# Nanobody substitutions against an Actinomycetota UPF0235 protein

Our target is the UPF0235 protein SAMN06264365_102498 from Actinomycetota: MARREVPSGVSVPVRVRPGAGRTRVGGRYAGPRGPALIVAVGAPAVDGKATEAVRRALADALGVRPAEVALRIGATSRDKVFTVDAPAADLEPILARLLGA

Our starting nanobody, numbered sequentially along the chain, is: QVQLQESGGGLVQPGGSLRLSCAASGFTLSDYHMSWVRQAPGEGREWVSYISKDGSDTYYADSVKGRFTIARDNVKNTLYLLMDSLKSDDTAVYYCARFSLYKDSYSYYWLYDVWGQGTQVTVSS

Predicted structure:
Amino acid sequence: MARREVPSGVSVPVRVRPGAGRTRVGGRYAGPRGPALIVAVGAPAVDGKATEAVRRALADALGVRPAEVALRIGATSRDKVFTVDAPAADLEPILARLLGA
Amino acid sequence: QVQLQESGGGLVQPGGSLRLSCAASGFTLSDYHMSWVRQAPGEGREWVSYISKDGSDTYYADSVKGRFTIARDNVKNTLYLLMDSLKSDDTAVYYCARFSLYKDSYSYYWLYDVWGQGTQVTVSS
């Protein structure tokens, strides 16, 4: 049963681009759960290395600590969903910029 | 039906000015955060500016700070982008877009759910 209260975290759908020349967060991809934020990382898509790189890149881009970003869905998929434990009002303008790229 | 319609683009010389308009219909503009996004020929999209739904917060890309101003007129249900000191690098199609929170059964996501058709700005000597 879904709660009526505001969730403790903000969901951010992500499309991972592993093996990139440089880390980049920005742009949108038409994913299976709707528009997803593109996160390009240098780490290969093996043994969870890309997931950790994406988590840190997302935290950095959103201006939060890595501890506030957790993988919720997609451990073995390029289509991931992270939760971000931060006030929605703080994240909205940042997400608008990143998803508008 | 929900629509955004941009206007005010055109050909302008470097150093010139333009005001872009974005007329909203089918929804109340003041209920939504809004952005301007541009796309130059052969390039990816570039976010330009954002205004919160109550107008209290505005943000700009570094490439346009000090030259562009985002504003809204909620009585006319219209978003504006005032562009001053235009440079050739500003040549692009400019889109306004509505930034919304979409909720499904278990989660919510931010997305641009309504886009205008775009208006061409060309800065050329």

Every structure and binding outcome here comes from computation, and none from experiment.

## Y to H at position 59, Y to F at position 108

We begin with two binder tyrosines. Y59, in CDR2, rests on target P93, while Y108, in CDR3, grazes target V10 and S11. Consider histidine and phenylalanine in their places, a pair predicted to improve binding.

H59 keeps the proline contact, and F108 settles against target V10. Closer nonpolar packing may help, though we cannot separate the substitutions. This mutant becomes our working design.

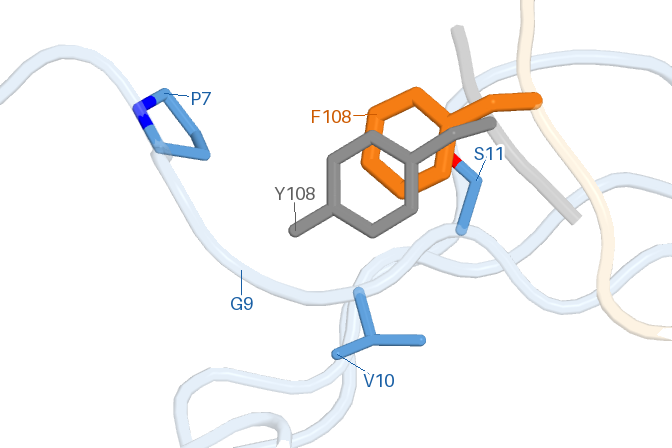
Y to F at position 108 beside target P7, G9, V10 and S11, with the old side chain gray, the new orange and the target blue. In every panel, a dashed line is a polar contact in that particular model; only those that persist from model to model count as bonds in the text.

## H to S at position 33, Y to S at position 112

Binder H33, in CDR1, hydrogen-bonds to target E92. Y112, in CDR3, lies against the target's helical A96, L99 and G100 and hydrogen-bonds to the A96 backbone. The binder bearing both serines is predicted to engage less tightly than the working design.

S33 keeps its bond, but S112 only brushes target P35, and the pose shifts. Serine is probably too short to replace the tyrosine.

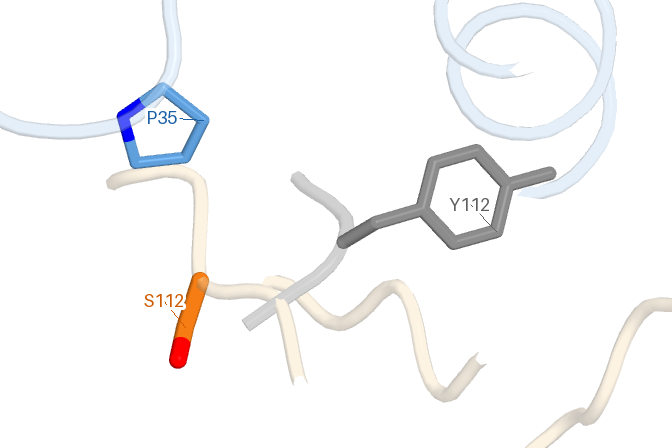
Y to S at position 112 near target P35, with the old binder laid onto the new pose.

## H to F at position 33, Y to P at position 112

The same two helix-contacting residues now become phenylalanine and proline. In silico, affinity falls far below the working design's.

No reliable pose emerges. Neither new side chain can hydrogen-bond, and proline may also distort CDR3.

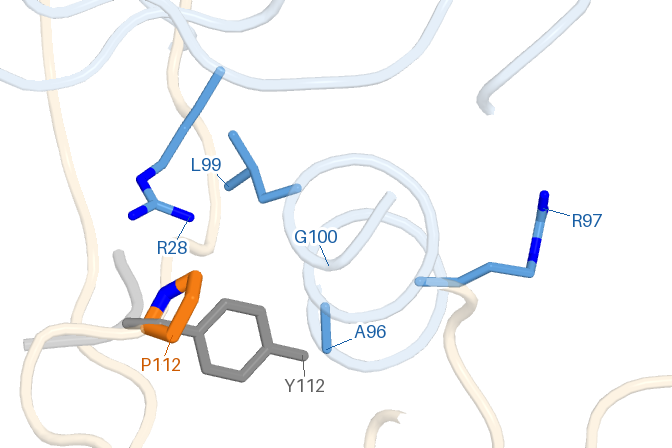
Y to P at position 112, overlaid on the earlier pose, with target A96, L99 and G100.

## Y to W at position 109, Y to N at position 112

In the working design, CDR3's Y109 touches target P13 and R33, while Y112 holds the helix. Consider tryptophan and asparagine here, which are predicted to worsen binding greatly.

The binder's placement is uncertain. Losing the ring at 112 is again a suspect, though tryptophan's bulk could contribute.

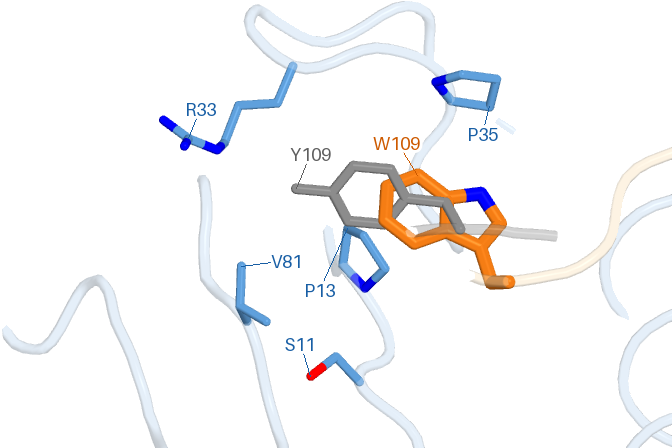
Y to W at position 109, with target S11, P13, R33 and P35.

## Y to F at position 109

Now we remove only the hydroxyl from Y109, the residue against target P13 and R33. The binder bearing this substitution is predicted to engage far more tightly than the working design.

F109 nestles among target V12, P13, P35, L37, L95 and L99. These are nonpolar, so the ring probably enters more easily without a hydroxyl to bury. Elsewhere, binder S107 gains a hydrogen bond to the target's R33 backbone, and binder W110 gains one to target E92. We carry this mutant forward.

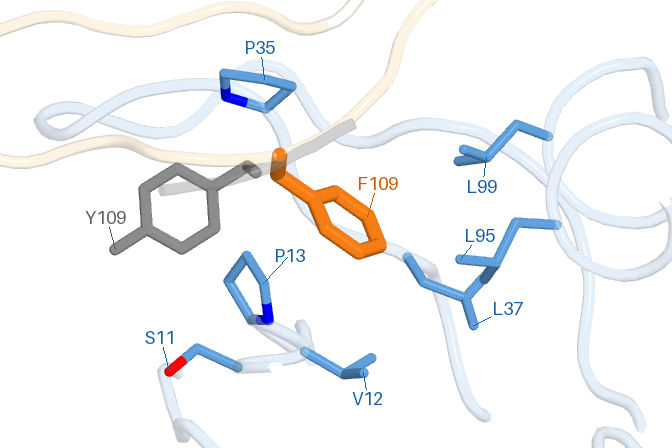
Y to F at position 109, with target V12, P13, P35, L37, L95 and L99.

## S to E at position 35, S to Q at position 107, W to N at position 110

Binder S35, in CDR1, grazes target A96. In CDR3, S107 and W110 make the bonds we just saw, and W110 also covers target V10, A88, E92 and L95. In silico, this mutant's affinity declines steeply from the working design's.

We get no dependable structure. Asparagine may leave tryptophan's patch uncovered, and the two longer side chains may crowd their neighbors.

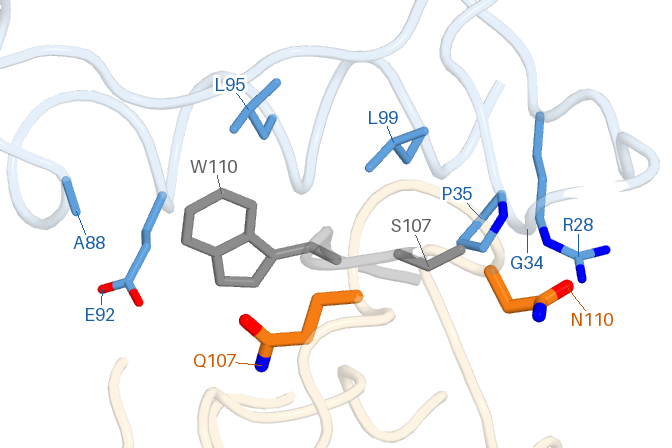
W to N at position 110 and S to Q at position 107, overlaid on the earlier pose, with target P35, A88, E92 and L95.

## H to A at position 59, F to L at position 99, Y to W at position 106

Binder H59 sits on target P93. In CDR3, F99 meets target L95, A96 and L99, and Y106 leans on target R33. Consider replacing all three, which is expected to weaken binding sharply.

The complex cannot be modelled with confidence. Leucine may cover the helix less well than phenylalanine, but any of the substitutions could be responsible.

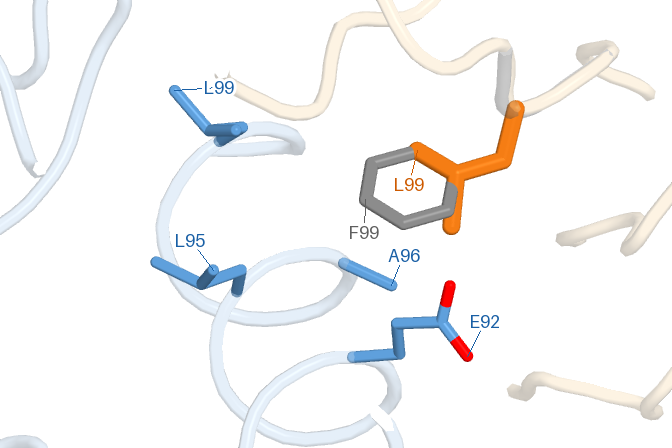
F to L at position 99, overlaid on the earlier pose, with target E92, L95, A96 and L99.

## Y to M at position 50, Y to D at position 106, F to I at position 109

Binder Y50, in CDR2, contacts target P93 and A96, Y106 contacts target R33, and F109 fills its nonpolar pocket. The binder bearing these substitutions is predicted to engage far less tightly than the working design.

M50 reaches only target P93, D106 has no stable partner, and I109 retains only target P35. Giving up the three rings seems to cost too much packing.

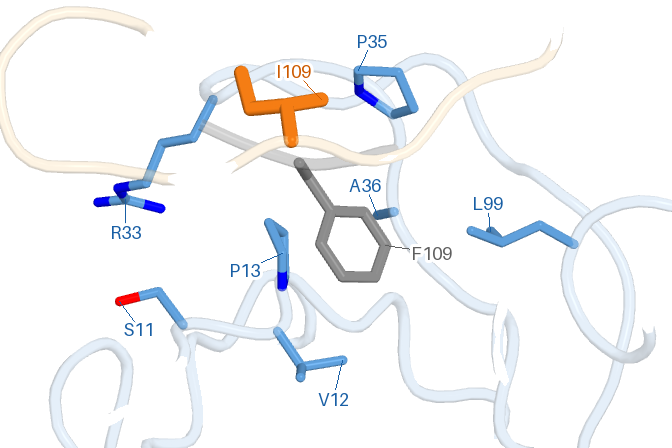
F to I at position 109, with target V12, P13, P35 and L99.

## H to S at position 33, Y to W at position 50, F to Y at position 109

Binder H33 bonds to target E92, Y50 lies on target P93 and A96, and F109 occupies the pocket. In silico, this mutant's affinity improves over the working design's.

S33 preserves the bond, and W50 spreads across target E92, P93 and A96. Y109 gives up most of the pocket, lying on target S11 and P13 and hydrogen-bonding to target R72.

Remember that phenylalanine is strongly favored when position 109 changes alone. Perhaps the small serine and broad tryptophan together outweigh its loss. This mutant becomes the working design.

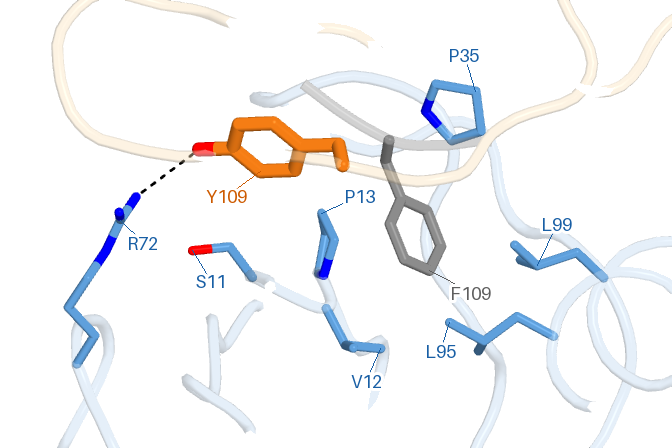
F to Y at position 109, with target S11, P13, P35 and R72.

## S to Y at position 33, F to I at position 99, D to L at position 113

Binder S33 bonds to target E92, and F99 now contacts target E92, L95, A96 and L99. D113, in CDR3, has no consistent target partner. Consider this combination, which is predicted to make binding much worse.

There is no trustworthy pose. Tyrosine may crowd position 33, and isoleucine lacks phenylalanine's flat face.

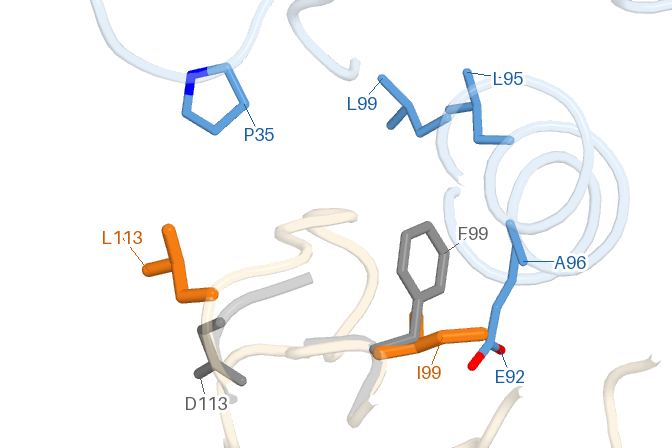
F to I at position 99 and D to L at position 113, overlaid on the earlier pose, with target P35, L95, A96 and L99.

## F to L at position 99, Y to F at position 112

Binder F99 and Y112 both press on target A96 and L99, with Y112 also bonding to the helix backbone. The binder bearing these conservative substitutions is predicted to engage far less tightly than the working design.

Its position is unresolved. The mutant lacks both the ring at 99 and the hydroxyl at 112, and either could matter.

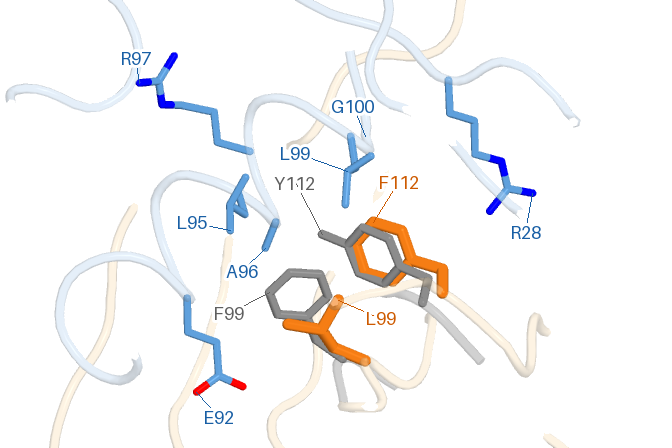
Y to F at position 112 and F to L at position 99, with target L95, A96, L99 and G100.

## W to Y at position 50, H to Y at position 59, Y to Q at position 112

Binder W50 spans target E92, P93 and A96, H59 now just skims P93, and Y112 holds the helix's end. In silico, affinity drops far below the working design's.

Y50 loses target E92, Y59 still skims P93, and Q112 merely grazes target P35. The pose shifts, taking binder F99 off target E92 and L95. Serine at 112 accompanies a similar shift, which suggests that Y112 anchors the binder.

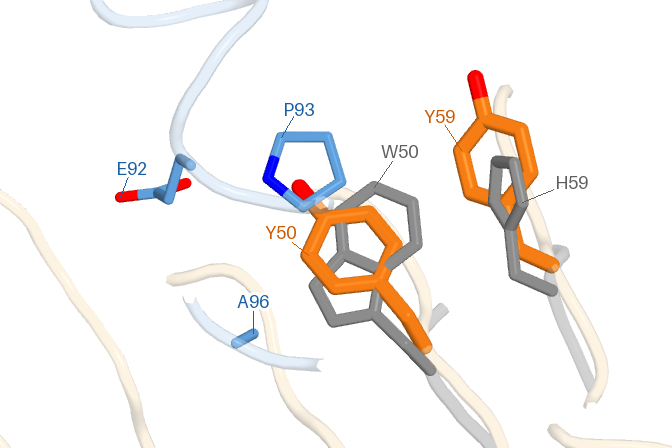
W to Y at position 50 and H to Y at position 59, with target E92, P93 and A96.

## Y to P at position 109

Binder Y109 rests on the target strand at S11 and P13 and bonds to target R72. Consider proline here, which is predicted to worsen binding severely.

No convincing pose results. Proline removes the aromatic ring and constrains the backbone, possibly disturbing how neighboring residues pair with that strand.

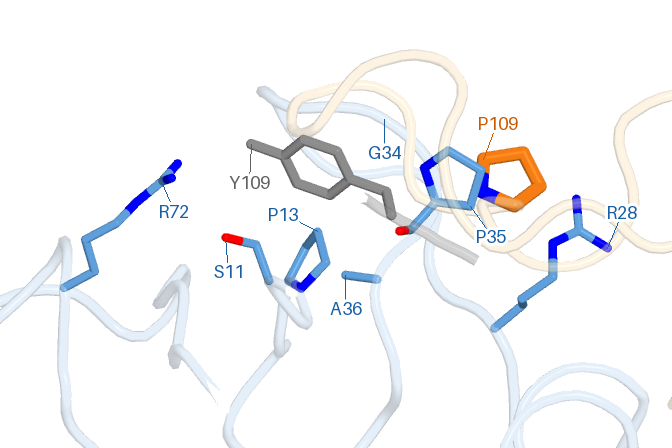
Y to P at position 109, overlaid on the earlier pose, with target S11, P13 and R72.

## S to R at position 33, S to D at position 35

Two CDR1 serines become charged: S33, which bonds to target E92, and S35, which grazes target A96. The binder bearing both is expected to engage far less tightly than the working design.

We cannot place it reliably. Arginine could in principle pair with the glutamate but may lack room, and aspartate may be costly to bury.

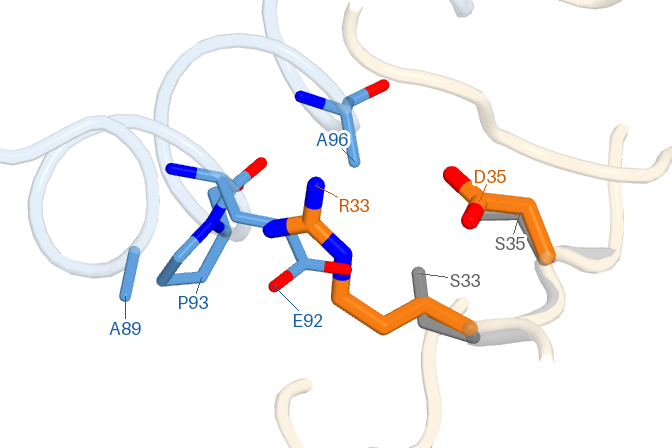
S to R at position 33 and S to D at position 35, overlaid on the earlier pose, with target A89, E92, P93 and A96.

## S to K at position 33, H to A at position 59

Lysine now replaces the serine bonded to target E92, and alanine replaces the histidine skimming target P93. In silico, affinity declines sharply relative to the working design's.

Again the pose is uncertain. Phenylalanine, tyrosine, arginine and lysine at binder position 33 all accompany large losses, which suggests limited space, although none is tested alone.

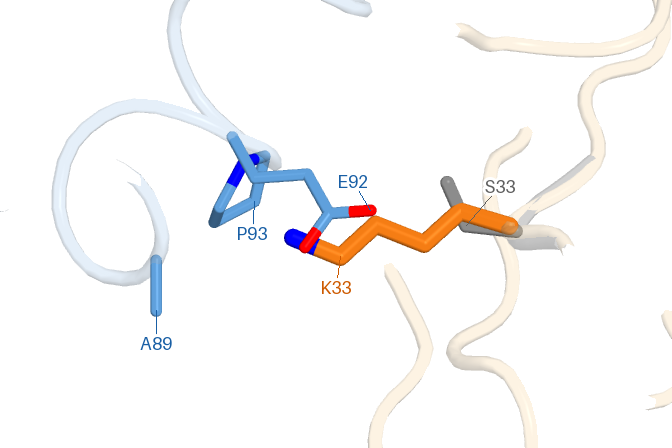
S to K at position 33, overlaid on the earlier pose, with target A89, E92 and P93.

## L to Y at position 101, F to I at position 108, Y to A at position 109

In CDR3, L101 touches target A88, F108 pairs backbone to backbone with target S11, and Y109 contacts target S11, P13 and R72. Consider these substitutions, which together are predicted to worsen binding.

Y101 finds no lasting contact, and A109 keeps only target S11. I108 retains the backbone pairing, extends it to target G9 and touches target P7. Those gains apparently fail to repay the losses, including binder W110's hydrogen bond to the target's A88 backbone.

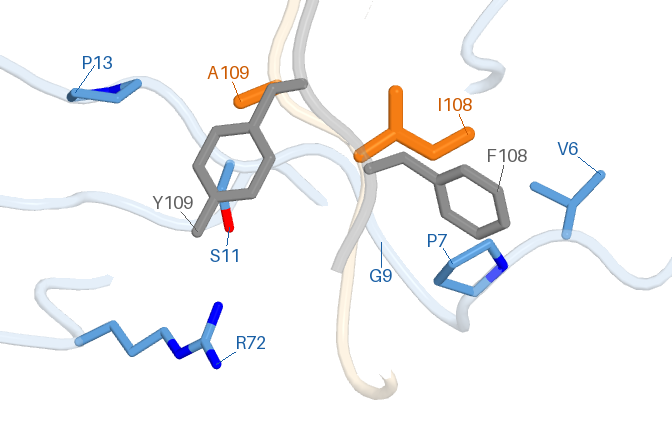
F to I at position 108 and Y to A at position 109, with target P7, G9, S11, P13 and R72.

## F to V at position 99

Here only F99 changes, the binder residue against target E92, L95, A96 and L99. The binder bearing valine is predicted to engage far less tightly than the working design.

We have no secure pose, but short, branched valine probably cannot span that helix surface. The leucine and isoleucine mutants are also consistent with a need for the ring.

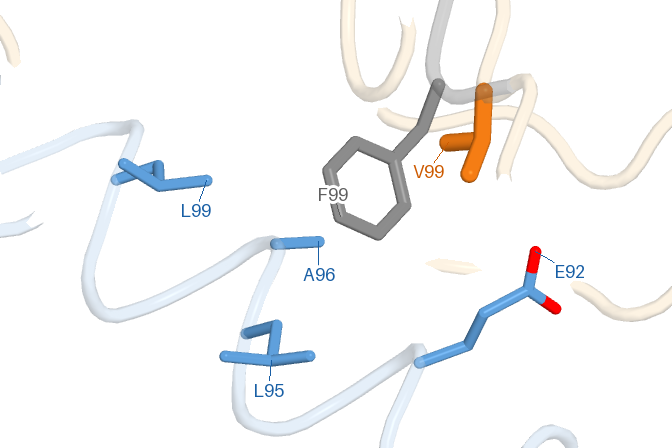
F to V at position 99, with target E92, L95, A96 and L99.

## What this target wants from a binder

The best design overall carries H to S at position 33, Y to W at position 50, Y to H at position 59 and Y to F at position 108. Its modelled interface is confident, and its predicted binding is far better than the start's.

Its sequence is: QVQLQESGGGLVQPGGSLRLSCAASGFTLSDYSMSWVRQAPGEGREWVSWISKDGSDTHYADSVKGRFTIARDNVKNTLYLLMDSLKSDDTAVYYCARFSLYKDSYSFYWLYDVWGQGTQVTVSS

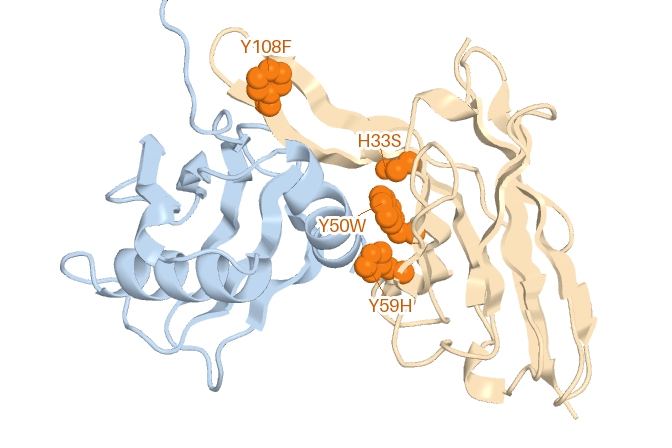
The whole final complex, with the target pale blue, the binder pale orange and side chains that differ from the start as orange spheres.

The predictions favor aromatic cover along the target's helical stretch from A88 to G100, supplied by binder W47, W50, F99, W110 and Y112. The evidence is most direct for F99. Y112 never changes alone, but every mutant lacking it fares worse. Binder position 33 appears to suit a modestly sized hydrogen-bonding partner for target E92, either serine or histidine.

Along the target strand, the predictions favor hydrogen bonds from binder positions 107 and 108 to target S11. Position 109 does best with phenylalanine in the nonpolar pocket or, alongside binder S33 and W50, tyrosine reaching target R72.

They argue against aliphatic residues at binder position 99 and proline at 109. Less certainly, because the substitutions come in groups, they also disfavor bulky or positively charged residues at 33, acidic residues at 35, and giving up W110 or Y112.